Minibinder variants against the Pseudomonas NMDAR2C subunit

The target is the N-methyl-D-aspartate receptor NMDAR2C subunit from Pseudomonas.

Target sequence: MAECLQVRRLVNAACQAPAEVDLALWFHDAIYDPLRSDNELRSAQWLDEVARDIGLDDETRRRLYDLVMVTRHDSVPQSVDEAVLVDTDLAILGASFERFEEYDQQVRREYLHVPMSIYRQKRRQILEGFLMRERIYTTAPYFDAFEQQARENLARAIDRLD

Starting binder: SNYFYRMYQEILRELRRLLRRAEGGDLDGAREEFKRLVKRAKRTMWNELRVKYANGGNPPLEEEIRFALINSKYMAVVARIHRILEANS

All structures and effects on binding described here are computed predictions, not measurements.

1. Q: What does L49F + F67Y do to the starting binder? A: Predicted binding is greatly reduced. Binder Leu49 originally rests against target Ala19, Asp22 and Leu23, while binder Phe67 grazes target Trp26. The mutant cannot be placed reliably on the target, so its contacts are unknown, and neither mutation can be blamed alone.

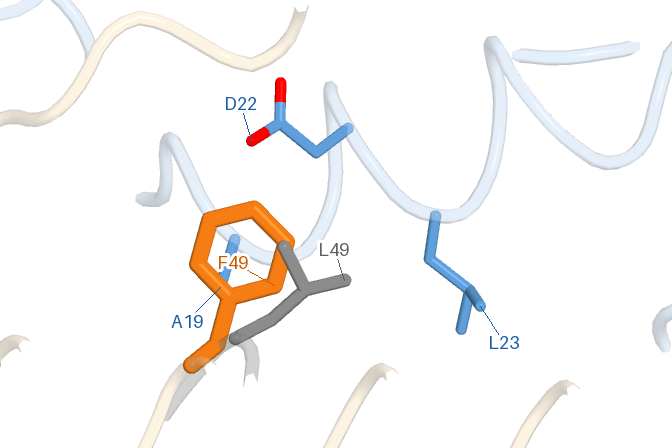
L49F overlaid on the earlier pose, with the old side chain gray, the new one orange and target Ala19, Asp22 and Leu23 blue. These views use one predicted model apiece and draw its polar contacts as dashes; the description keeps to bonds found in a majority of the models.

2. Q: How does F67N fare on its own? A: It sharply reduces predicted binding. A small polar amide replaces the ring in binder helix 3, and no dependable bound arrangement emerges. The ring's faint contact with target Trp26 does not explain so large an effect.

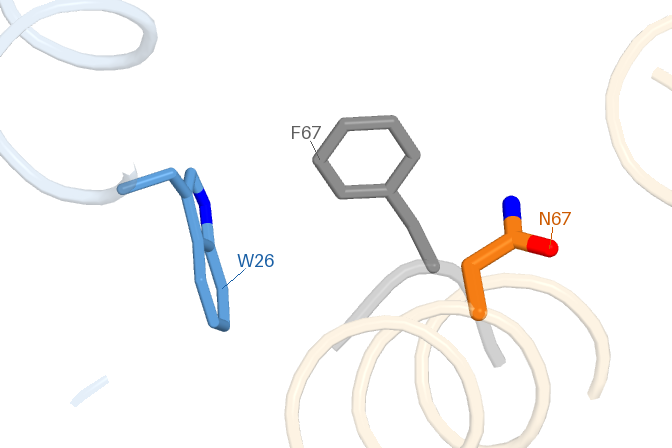
F67N overlaid on the earlier pose, beside target Trp26.

3. Q: What follows from P59G + F67H? A: Again, predicted binding is greatly reduced. Binder Pro59, in a loop, starts with a backbone hydrogen bond to target Arg9. Glycine may loosen that loop, but position 67 changes too, and the mutant's placement is uncertain.

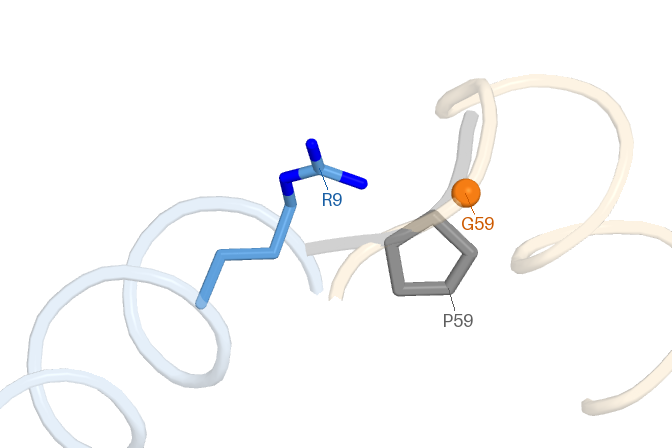
P59G with target Arg9.

4. Q: What about L49I + F67L? A: Predicted binding is strongly reduced, and the start remains the running best. Both side chains stay hydrophobic but change shape, near target Leu23 and Trp26 respectively. Without a trustworthy model of the complex, the cause stays open.

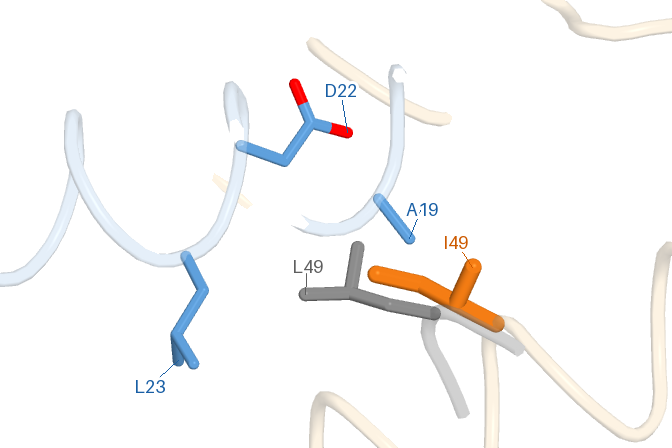
L49I overlaid on the earlier pose, with target Ala19, Asp22 and Leu23.

5. Q: What happens with K42V + R50N? A: Predicted binding is greatly improved, and this mutant becomes the running best. In binder helix 2, Val42 lies against target Phe27 and Val50, as lysine did. Binder Asn50 brushes target Ala19, whereas arginine had no lasting contact. Binder Trp46 also gains target Thr60, while binder Ala68 loses target Trp26. Removing a charge from a hydrophobic patch plausibly helps, though the two mutations are not tested separately.

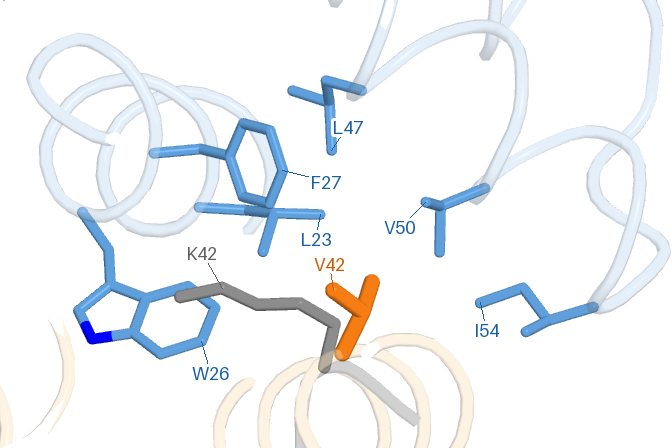
K42V among target Leu23, Trp26, Phe27, Leu47, Val50 and Ile54.

6. Q: What does F67W do to the new running best? A: Predicted binding is essentially unchanged, so Phe67 stays. Phenylalanine only skims target Trp26, and the larger tryptophan finds no stable contact.

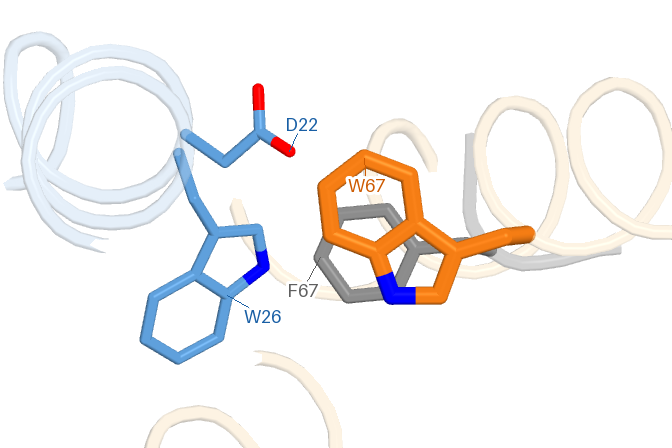
F67W with target Asp22 and Trp26.

7. Q: How does V42W compare? A: It reduces predicted binding, so valine is kept. Binder Trp42 retains target Phe27 and Val50 and reaches Leu23 and Trp26 as well, while binder Ala68 regains target Trp26. The added contacts do not explain the loss, but the bulky ring may fit this patch less comfortably than valine.

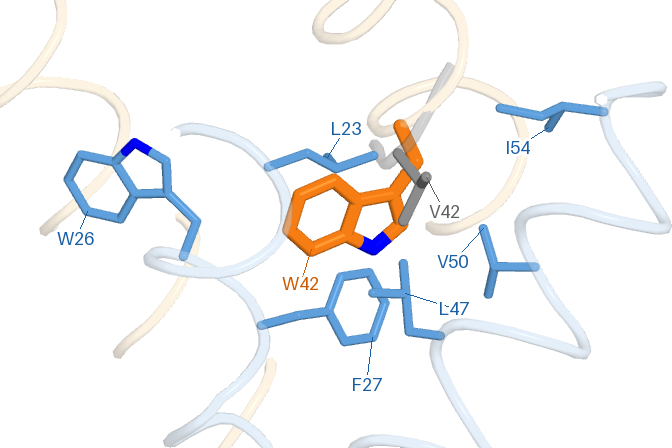
V42W among target Leu23, Trp26, Phe27, Leu47, Val50 and Ile54.

8. Q: What is the effect of P60E? A: Predicted binding stays about the same, and the mutation is set aside. Glutamate could in principle pair with target Arg9, but from this binder loop position it makes only glancing contact, as proline does.

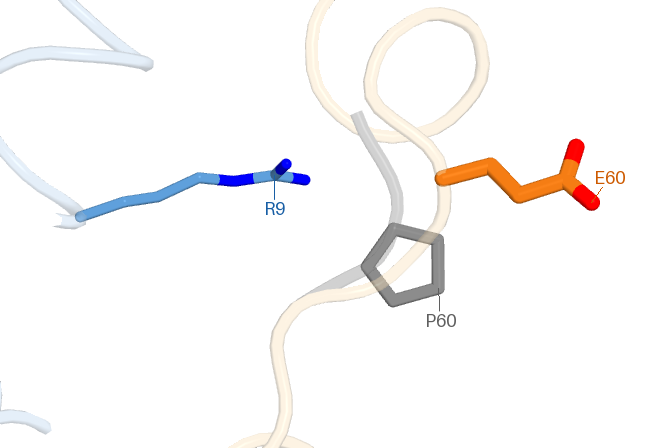
P60E with target Arg9.

9. Q: What does P59G + F67L bring? A: It leaves predicted binding effectively unchanged and is not kept. Binder Gly59 preserves the backbone hydrogen bond to target Arg9, while Leu67 loses the light touch on target Trp26. Binder Asn58 gives up hydrogen bonds to target Arg9 and Asn12, and binder Arg43 gains one to the backbone of target Ile54. Both mutations appeared in poorly ranked pairs earlier, so the running best may be more tolerant than the start.

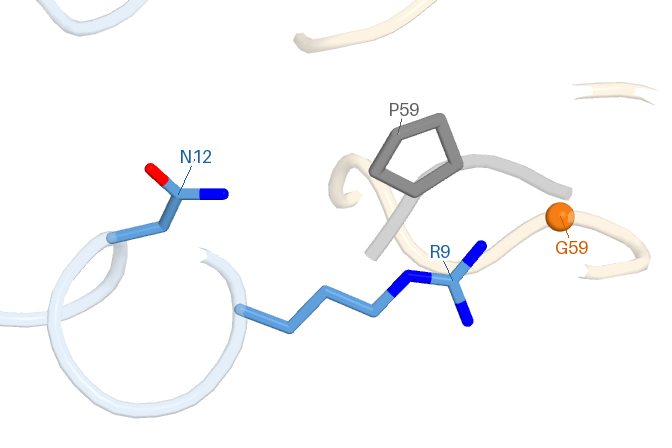
P59G with target Arg9 and Asn12.

10. Q: How does L61P + A79L fare? A: Predicted binding is reduced, and both are dropped. In binder helix 3, Leu61 lies against target Leu5 and Arg9, whereas proline hardly reaches Arg9. Binder Leu79 meets target Ala30 more fully than alanine did. Lost packing or a disturbed helix could be responsible, but so could the added bulk at 79.

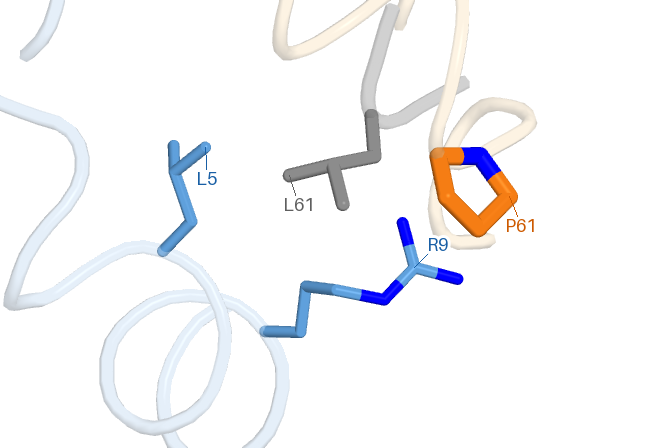
L61P with target Leu5 and Arg9.

11. Q: What happens with N71A? A: There is no clear change in predicted binding, and Asn71 stays. Alanine in binder helix 3 still sits against target Trp26, suggesting that this contact does not need the amide.

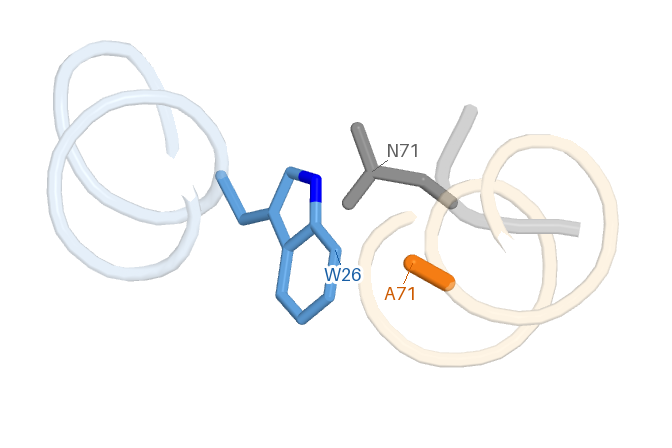
N71A with target Trp26.

12. Q: What about K39A + L49F? A: Predicted binding is about level with the running best, which stands. Binder Lys39 leans on target Asp53 and Ile54, whereas alanine just grazes Val50 and Ile54. Binder Phe49 covers target Ala19, Asp22 and Leu23, like leucine. New contacts elsewhere, including a hydrogen bond from binder Tyr8 to target Trp26, may offset any loss.

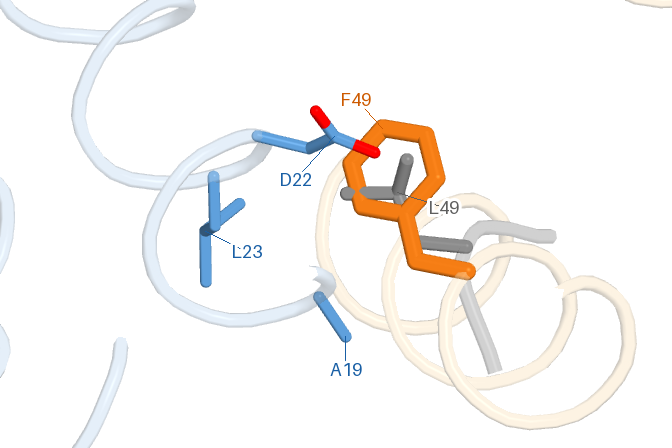
L49F with target Ala19, Asp22 and Leu23.

13. Q: What follows from K39E + L61V? A: Predicted binding is largely unchanged, and neither is carried forward. Binder Glu39 still touches target Ile54 but puts a negative charge near target Asp53. A new salt bridge from binder Lys35 to that aspartate may compensate. Binder Val61 keeps target Arg9 and loses Leu5.

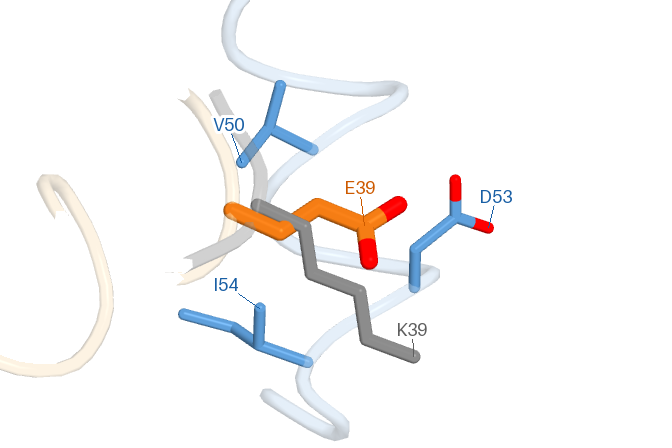
K39E with target Val50, Asp53 and Ile54.

14. Q: What is the effect of Y74I? A: Predicted binding is improved, and the mutation joins the running best. Tyr74 in binder helix 3 rests on target Trp26, yet isoleucine has no persistent target contact. Elsewhere, binder Leu61 gains target Gln6 and binder Ile65 gains target Ala2 and Leu5, while binder Asn58 loses its hydrogen bonds to target Arg9 and Asn12. The benefit may be indirect, with helix 3 settling closer to the target's N-terminal helix.

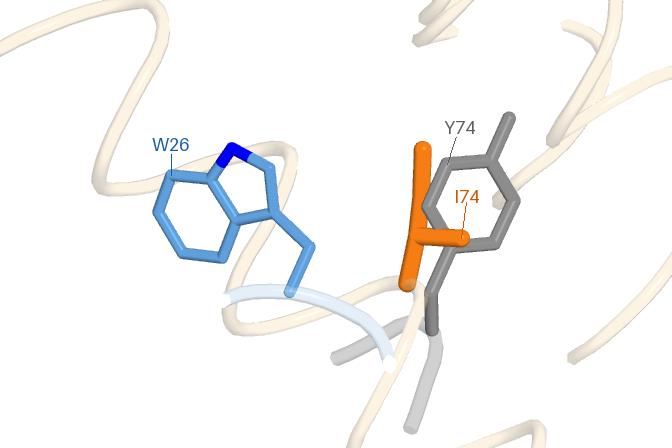
Y74I with target Trp26.

15. Q: How does L61D compare? A: Predicted binding is much the same, so leucine stays. Binder Asp61 trades packing against target Leu5, Gln6 and Arg9 for a salt bridge with Arg9. The charge pair may roughly repay the lost hydrophobic contact.

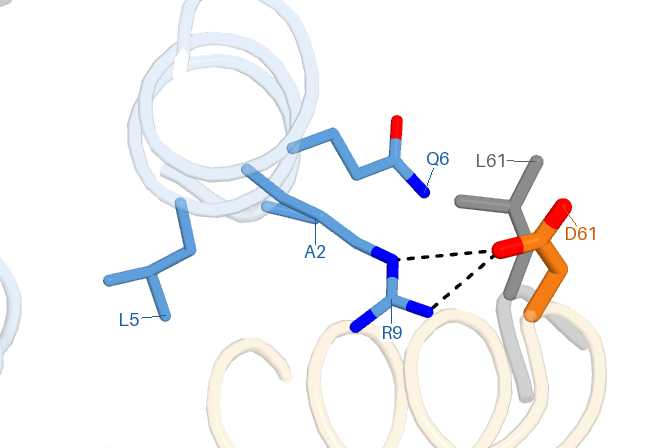
L61D with target Ala2, Leu5, Gln6 and Arg9.

16. Q: What does R43F + R83V do? A: The pair leaves predicted binding essentially unchanged and is not adopted. Binder Phe43 lies on target Ile54 as arginine did, suggesting that either side chain supplies enough nonpolar surface. Binder Val83 loses only marginal contacts with target Tyr32 and Pro34.

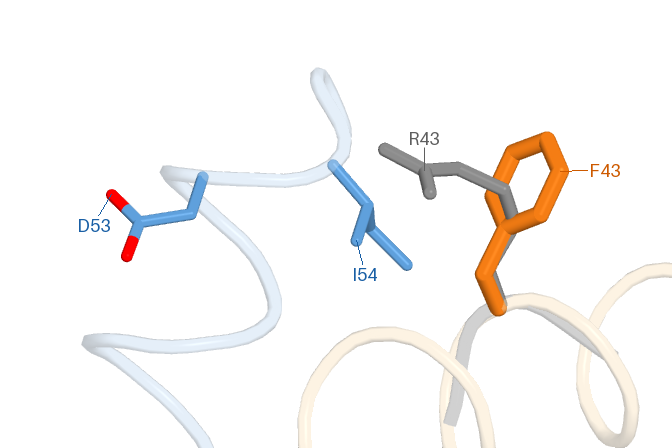
R43F with target Asp53 and Ile54.

17. Q: What happens with S72Y? A: Predicted binding holds about steady, and serine is retained. Despite its size, tyrosine in binder helix 3 merely brushes target Trp26, as serine does.

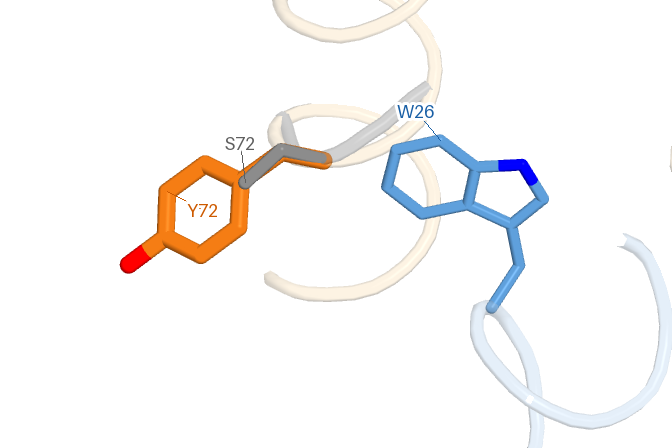
S72Y with target Trp26.

The best design overall is mutant 14, carrying K42V + R50N + Y74I. Its predicted binding is greatly improved over the start, and its interface is modelled with confidence.

Final binder: SNYFYRMYQEILRELRRLLRRAEGGDLDGAREEFKRLVKRAVRTMWNELNVKYANGGNPPLEEEIRFALINSKIMAVVARIHRILEANS

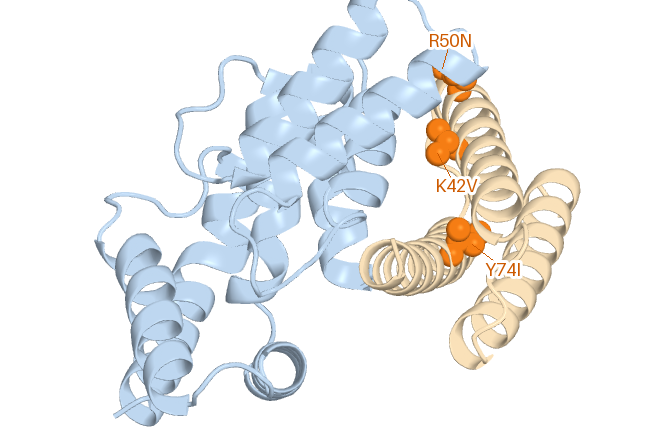
The whole final complex, with the target pale blue, the binder pale orange and the side chains changed by K42V + R50N + Y74I as orange spheres.

Against this target, the predictions favor a compact hydrophobic residue at binder position 42, facing target Leu23, Phe27 and Val50. Valine, introduced together with Asn50, does better than the original lysine, and it also beats tryptophan. Further along helix 2, binder Trp46, Leu49 and Tyr53 supply nonpolar surface around target Ala19 and Leu23, while binder Lys52 and Tyr53 offer target Asp22 a salt bridge and a hydrogen bond. Binder Phe34, Val38, Val78 and His82 surround target Trp46, and binder Glu64 and Glu86 pair with target Arg9 and Arg42 respectively. Most of these supporting positions are never varied, so their roles rest on the modelled structure.

In helix 3, the predictions favor isoleucine over tyrosine at 74, with binder Leu61 and Ile65 against target Leu5, and binder Ala68, Asn71 and Met75 against target Trp26. Position 61 also accepts an aspartate that pairs with target Arg9. Once Val42 and Asn50 are present, the substitutions tried at binder positions 39, 43, 49, 59, 60, 67, 71, 72 and 83 make little difference. The predictions argue against a bulky ring at 42, against L61P + A79L as a pair, and against replacing Phe67 in the starting binder, where every mutant that does so has much lower predicted binding.